# Fitting a minibinder to a DUF2200 domain-containing protein

How can a binder cover nonpolar side chains while satisfying the polar groups between them? This site on a DUF2200 domain-containing protein poses that problem, with leucine, methionine and valine lying among charged and hydrogen-bonding residues. All structures and binding effects here are computed, and none has been tested experimentally.

Target sequence: MNTTPKHDEQMAKLTFASVYPHYVTKIEKKGRTKDELHQVIEWLTGFDENKLQELINDKVTFKTFFEKATLNSNAHLIKGVICGYRIEDIQTPLTQQVRYLDKVVDELAKGKKMEKILRSE

Starting minibinder, 84 residues: NEENDENLTEAEKARFREVVREVILDLAREYGNEVTQEALRKALEILKGSGRSALPLVRWILYLIFGDDEIARRGIREIRRRLQ

Folding the sequences together gives this model.
């Protein structure tokens, strides 16, 4: 199953703010903290806490969110399957970026150590 | 299969969204998840004008809400069953 340009178009209209509470719920149910969630998001995107909060408050779309981001240079090391898609095979750039985010949040919820999530190599 | 969804009647499109809504709410009750009215409304707005070709997007939405792809896959199976 591969994503299509239509998936990127639909993804581009979603706001980060609409998804963020689901991420918080997901990781908190597993005993992780909102601070840890923000560390993961900030690592991936290059945002600091103030910028992340601004983007949430402004209800920016995922398109705008990732346009303003400085994607971590090690994001390409995020591999594997999330929700039926192999991340490294995704052809549509915005959907892939969202799946990077989905994957690192999933790893946090599954108890992976922070230093393993925040790819340094 | 973009053109095939455009062949659906308005009633068929509305039924697709209503089935998705019902399944989300049934799963939320079963798994004890809180689904806000705003989150549900936004999810269903994305699906406006869609039919079965949007099931991969629905799977992702279910995954976000429930945090578990096994639950999302179960939701997809139930949606398909109700649309038969």
């Amino acid at each position: 199953m591969n994503t299509t340009p239509k998936h990127d178009e639909q993804m581009a209209k979603l706001t980060f703010a609409s998804v963020y509470p689901h991420y918080v719920t997901k990781i908190e149910k597993k005993g992780r903290t909102k601070d840890e969630l923000h560390q993961v998001i900030e690592w991936l995107t290059g945002f600091d806490e103030n910028k992340l909060q601004e983007l949430i408050n402004d209800k920016v779309t995922f398109k705008t969110f990732f346009e303003k981001a400085t994607l971590n240079s090690n994001a390409h090391l995020i591999k594997g399957v999330i929700c039926g898609y192999r991340i490294e095979d995704i052809q549509t750039p915005l959907t892939q970026q969202v799946r990077y985010l989905d994957k690192v949040v999933d790893e946090l919820a599954k108890g992976k150590k922070m230093e393993k999530i925040l790819r340094s190599e | 299969n973009e053109e095939n969804d455009e062949n659906l009647t308005e009633a068929e499109k509305a039924r697709f969204r209503e089935v998705v809504r019902e399944v989300i709410l049934d799963l939320a009750r079963e798994y004890g998840n809180e689904v806000t009215q705003e989150a549900l409304r936004k999810a269903l707005e994305i699906l406006k004008g869609s039919g079965r070709s949007a099931l991969p997007l629905v799977r992702w939405i279910l995954y976000l809400i429930f945090g578990d792809d096994e639950i999302a896959r179960r939701g997809i199976r139930e949606i398909r069953r109700r649309l038969q």

Each trial makes one or more swaps in the baseline, the best design so far.

## Trial 1: S50T/W60E

Problem: Binder loop residue Ser50 grazes target Gln10. Trp60, in binder helix 3, packs against target Met11, Leu14, Val98, Arg99 and Asp102, and hydrogen-bonds to Asp102. What do threonine and glutamate do here?

Solution: Computed binding is about the same, so the baseline stays. Thr50 still grazes Gln10. The pose shifts, and Glu60 forms hydrogen bonds to target His7 and Tyr85 and a salt bridge to Arg99, which may offset losing the ring.

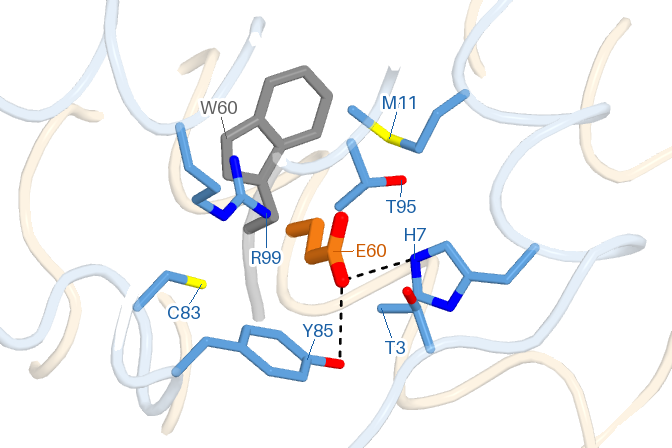
W60E, with the old side chain gray, the new one orange, and target residues including His7, Tyr85 and Arg99 blue. Throughout, dashed lines are the polar contacts of just the one model drawn; the text goes by what most predictions agree on, which may be fewer bonds.

## Trial 2: L57M/R59E

Problem: In binder helix 3, Leu57 rests on target Gln10, and Arg59 on target Cys83. Do a flexible methionine and a charge reversal matter?

Solution: Predicted affinity hardly moves, and neither swap is kept. Met57 reaches target His7, Gln10 and Met11, while Glu59 stays on Cys83. Binder Asp69 loses its packing there, so gains and losses may cancel.

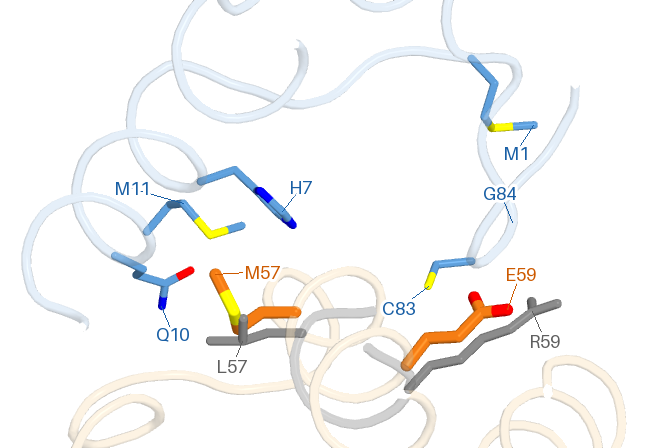
L57M/R59E near target His7, Gln10, Met11 and Cys83.

## Trial 3: D69T

Problem: Asp69, in binder helix 4, lies against target Cys83. How does neutral, branched threonine compare?

Solution: Computed binding goes down. Thr69 only brushes target Cys83 and Gly84. Looser packing may contribute, but trial 2 tolerates losing that contact, so the missing charge could also matter.

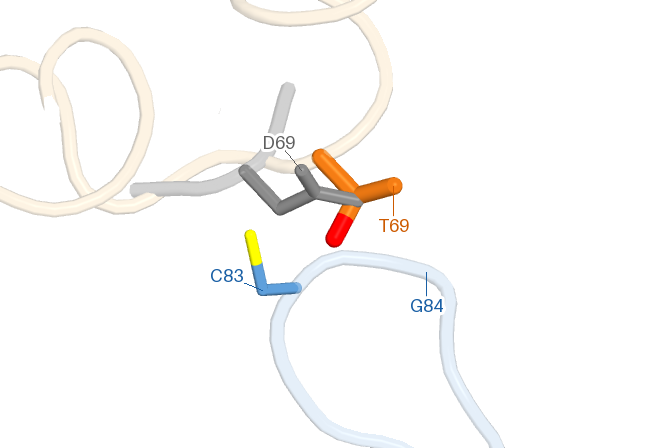
D69T beside target Cys83 and Gly84.

## Trial 4: Y63I

Problem: Tyr63, in binder helix 3, hydrogen-bonds to target Lys26 and Asp106 and packs against Ile82 and Cys83. What happens with isoleucine?

Solution: Predicted affinity is far lower. No reliable pose emerges, so the new contacts are unknown. Isoleucine lacks both the ring and the hydroxyl, a plausible cause.

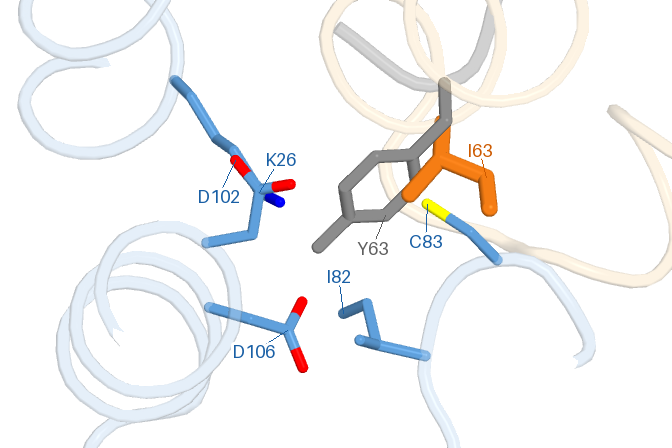
Y63I among target Lys26, Ile82, Cys83 and Asp106.

## Trial 5: Y63A

Problem: What if small, helix-friendly alanine replaces binder Tyr63, the link between target Lys26 and Asp106?

Solution: The swap is predicted to weaken binding, and the pose is uncertain. Alanine presumably forfeits the same interactions. Its penalty is milder than isoleucine's, perhaps because it suits the helix better.

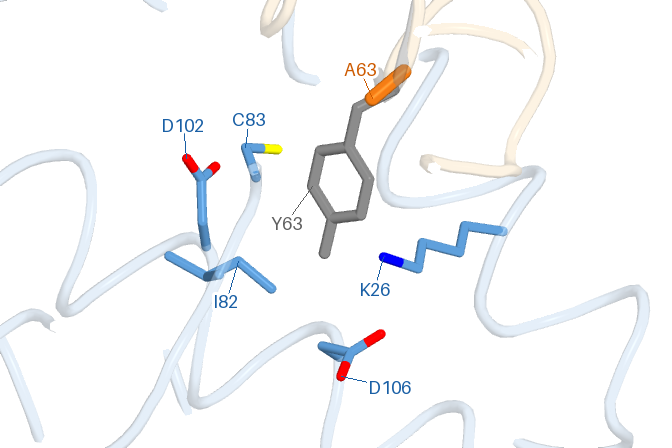
Y63A with target Lys26, Ile82 and Asp106.

## Trial 6: I65V

Problem: Ile65, in binder helix 3, makes only glancing contact with target His22. What does trimming one carbon do?

Solution: Computed binding holds roughly steady, and the baseline stands. Val65 touches His22 just as lightly, suggesting that the extra carbon contributes little.

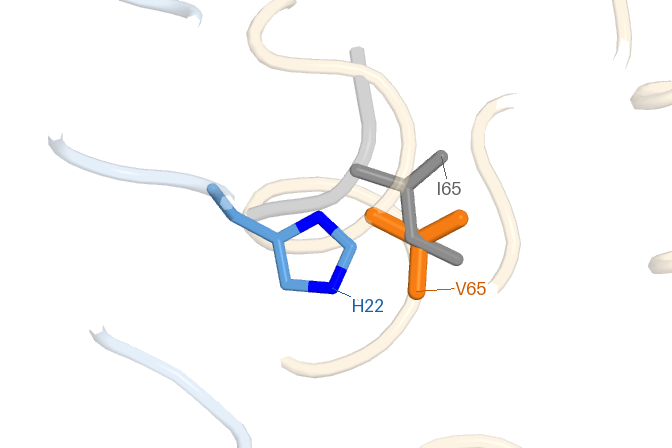
I65V next to target His22.

## Trial 7: S50H/R59Y

Problem: Binder Ser50 skims target Gln10, and binder Arg59 leans on target Cys83. How do aromatic rings fare at both positions?

Solution: Predicted affinity is lower. Without a dependable pose, contacts cannot explain the drop, and neither swap can be singled out.

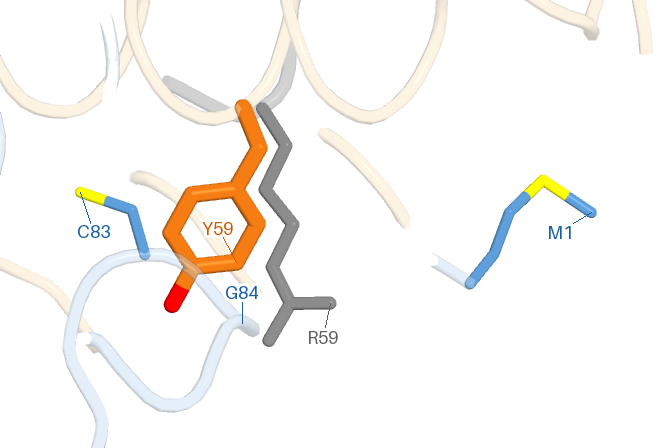
R59Y near target Met1, Cys83 and Gly84.

## Trial 8: Y63M

Problem: Binder Tyr63 covers target Ile82 and Cys83 while bonding to Lys26 and Asp106. Can long, pliable methionine stand in?

Solution: Computed binding goes down, again with no trustworthy pose. All three replacements lose ground, suggesting that this spot calls for tyrosine's combination of ring and polar tip.

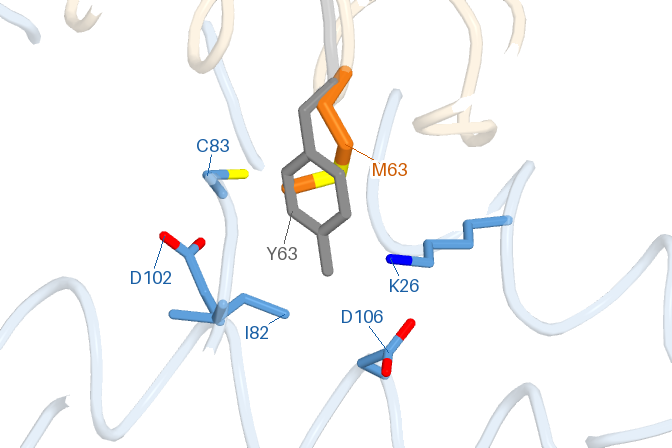
Y63M amid target Lys26, Ile82, Cys83 and Asp106.

## Trial 9: R59E

Problem: Binder Arg59 sits against target Cys83. What does reversing its charge do alone?

Solution: Predicted affinity is essentially unchanged, leaving the starting design as the baseline. Glu59 keeps the contact, and binder Asp69 trades packing for a hydrogen bond to the Cys83 backbone. The sign of the charge at position 59 seems unimportant.

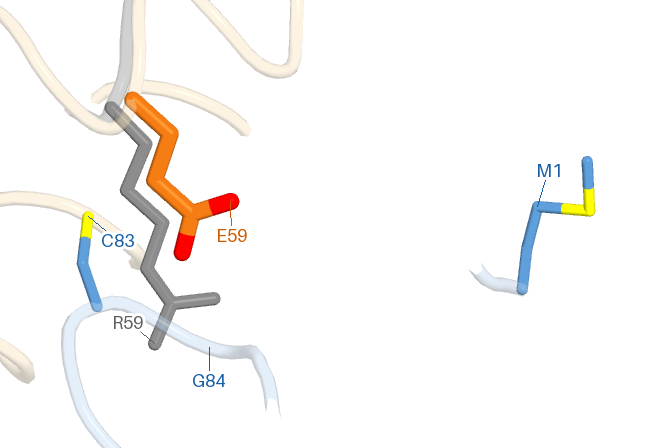
R59E beside target Cys83 and Gly84.

## Trial 10: L57F

Problem: Binder Leu57 packs against target Gln10. What follows when it becomes phenylalanine?

Solution: Computed binding goes up sharply, and L57F enters the baseline. Phe57 covers target Gln10 and Met11. In binder helix 2, Ala39, Lys42 and Ile46 gain packing against target Ser18, Leu14 and Gln10, respectively. Methionine also reaches Met11 in trial 2 without benefit, so the rigid ring probably helps by seating the wider interface.

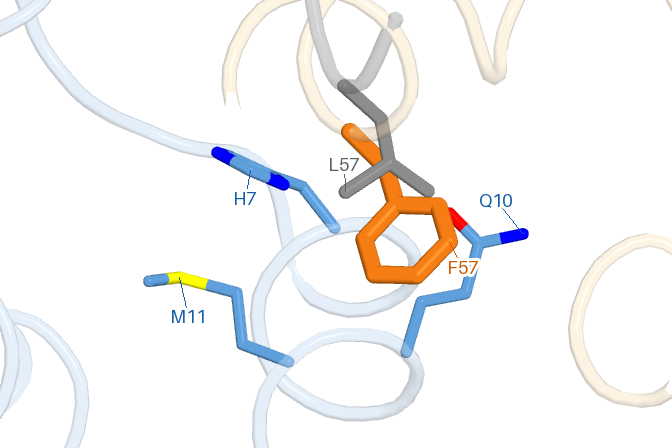
L57F with target His7, Gln10 and Met11.

## Trial 11: K42E

Problem: Lys42, in binder helix 2, now rests on target Leu14. How does a shorter, negative side chain compare?

Solution: The swap is predicted to strengthen binding and is carried forward. Glu42 packs against target Leu14 and Thr15 and hydrogen-bonds to Ser18 and to both the backbone and side chain of Thr15. The likely advantage is that a carboxylate can accept bonds from hydroxyls and a backbone NH, which lysine cannot.

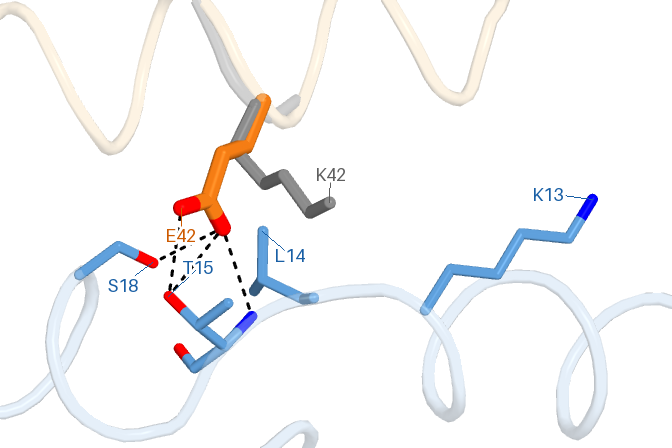
K42E alongside target Leu14, Thr15 and Ser18.

## Trial 12: L64I

Problem: Leu64, in binder helix 3, nestles against target Val19 and Tyr23. Does moving its branch point matter?

Solution: Computed binding stays about level, and leucine remains. Ile64 keeps both contacts and adds target His22. This patch apparently accepts either nonpolar shape.

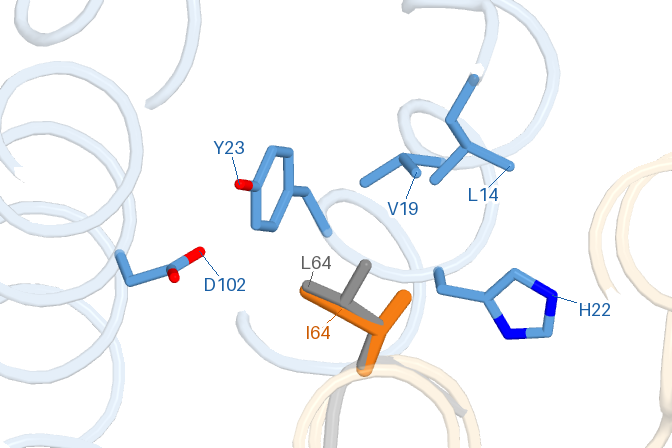
L64I near target Val19, His22 and Tyr23.

## Trial 13: V35S/D69Y

Problem: Binder loop residue Val35 brushes target His22, while binder Asp69 meets target Cys83. What do serine and tyrosine bring?

Solution: Predicted affinity is similar, so neither is retained. Ser35 makes a backbone hydrogen bond with His22, and Tyr69 spans target Cys83 and Gly84. Binder Thr36 loses packing against target Pro21 and His22, possibly cancelling those gains.

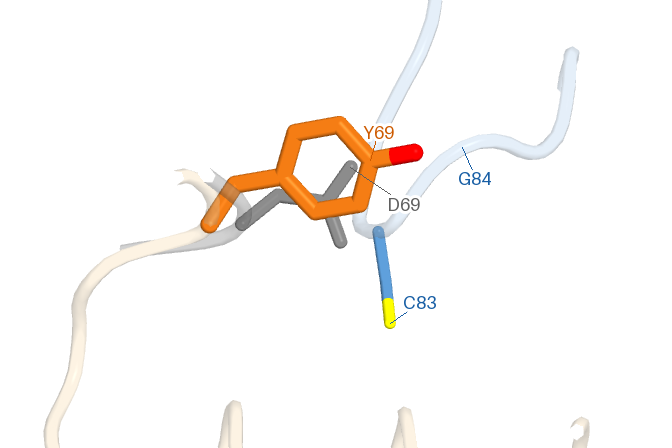
D69Y by target Cys83 and Gly84.

## Trial 14: S50K/P56W

Problem: Binder Ser50 lightly touches target Lys6 and Gln10, and Pro56, in binder helix 3, lies on target His7. What comes of adding charge and bulk?

Solution: Together the swaps are predicted to weaken binding. Lys50 grazes Gln10, while Trp56 packs against target His7, Gln10 and Met11 and hydrogen-bonds to Gln10. However, binder Phe57 loses Met11, and binder Asp5 and Ser53 lose their salt bridge and hydrogen bond to Lys6. Crowding by tryptophan or repulsion between the lysines could be responsible.

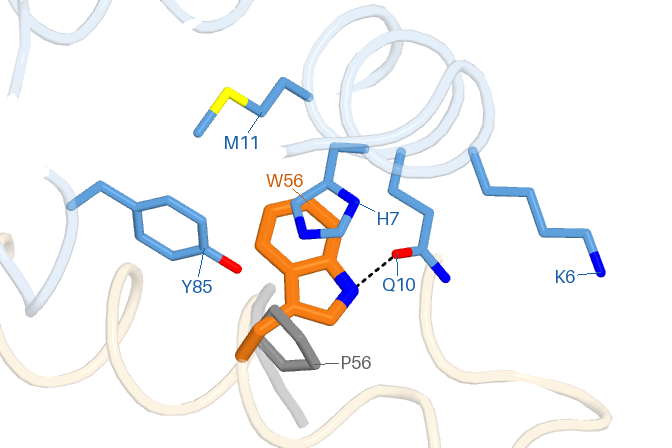
P56W among target Lys6, His7, Gln10 and Met11.

## Trial 15: T36N/A39L

Problem: Binder loop residue Thr36 contacts target Pro21 and His22, hydrogen-bonding to the latter. Ala39, in binder helix 2, sits on target Ser18. How do asparagine and leucine fare?

Solution: Predicted affinity is higher, and both join the baseline. Asn36 packs against Ser18 and His22, with a backbone hydrogen bond to His22. Leu39 keeps Ser18 and reaches target Leu14. Added nonpolar burial may help, though neither swap is tested alone.

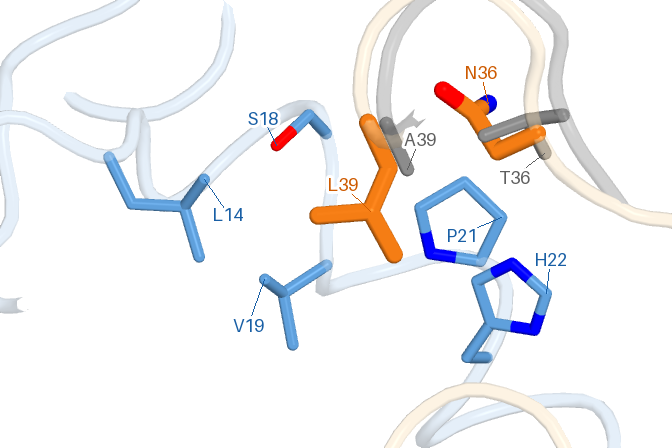
T36N/A39L with target Leu14, Ser18, Pro21 and His22.

## Trial 16: I65N

Problem: Binder Ile65 now packs against target His22. What does polar asparagine do there?

Solution: Computed binding goes down, so isoleucine stays. Asn65 still meets His22, but binder Asn36 loses target Ser18 and changes how it bonds to His22. Since valine is tolerated in an earlier baseline, nonpolar character probably supports local packing.

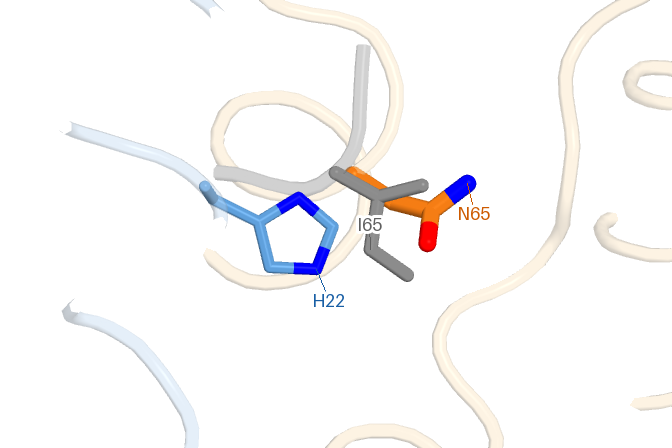
I65N beside target His22.

## The design with T36N/A39L/K42E/L57F

The best design overall comes from trial 15, and its predicted affinity is far higher than that of the start.

Final sequence: NEENDENLTEAEKARFREVVREVILDLAREYGNEVNQELLREALEILKGSGRSALPFVRWILYLIFGDDEIARRGIREIRRRLQ

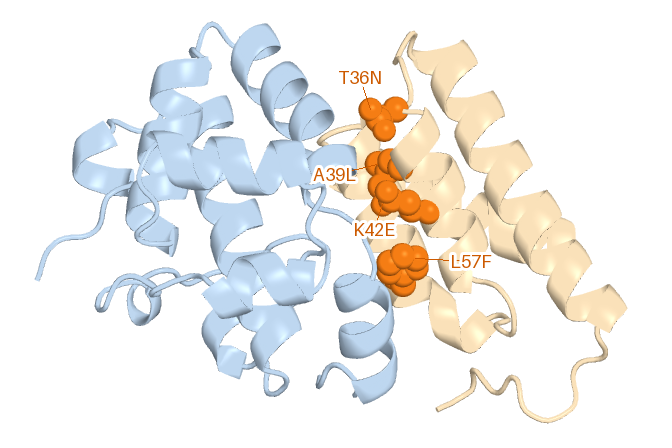
The final complex, with the target pale blue, the binder pale orange and the T36N/A39L/K42E/L57F side chains as orange spheres.

## What this target wants from a binder

On binder helix 3, the predictions favor phenylalanine at 57 over target Gln10 and Met11, and tyrosine at 63 between target Lys26, Ile82 and Cys83. Binder Trp60 covers a largely nonpolar patch and bonds to target Asp102, although a glutamate-bearing variant does about as well in a shifted pose. Branched nonpolar side chains suit binder positions 64 and 65, while 59 accepts either charge.

On binder helix 2 and the preceding loop, they favor a hydrogen-bond acceptor, Glu42, facing target Thr15 and Ser18, along with the binder pair Asn36 and Leu39.

They argue against aliphatic replacements for binder Tyr63, asparagine at 65, threonine at 69, and the pairs S50H/R59Y and S50K/P56W. Added contacts appear most useful when the rest of the modelled interface largely stays in place.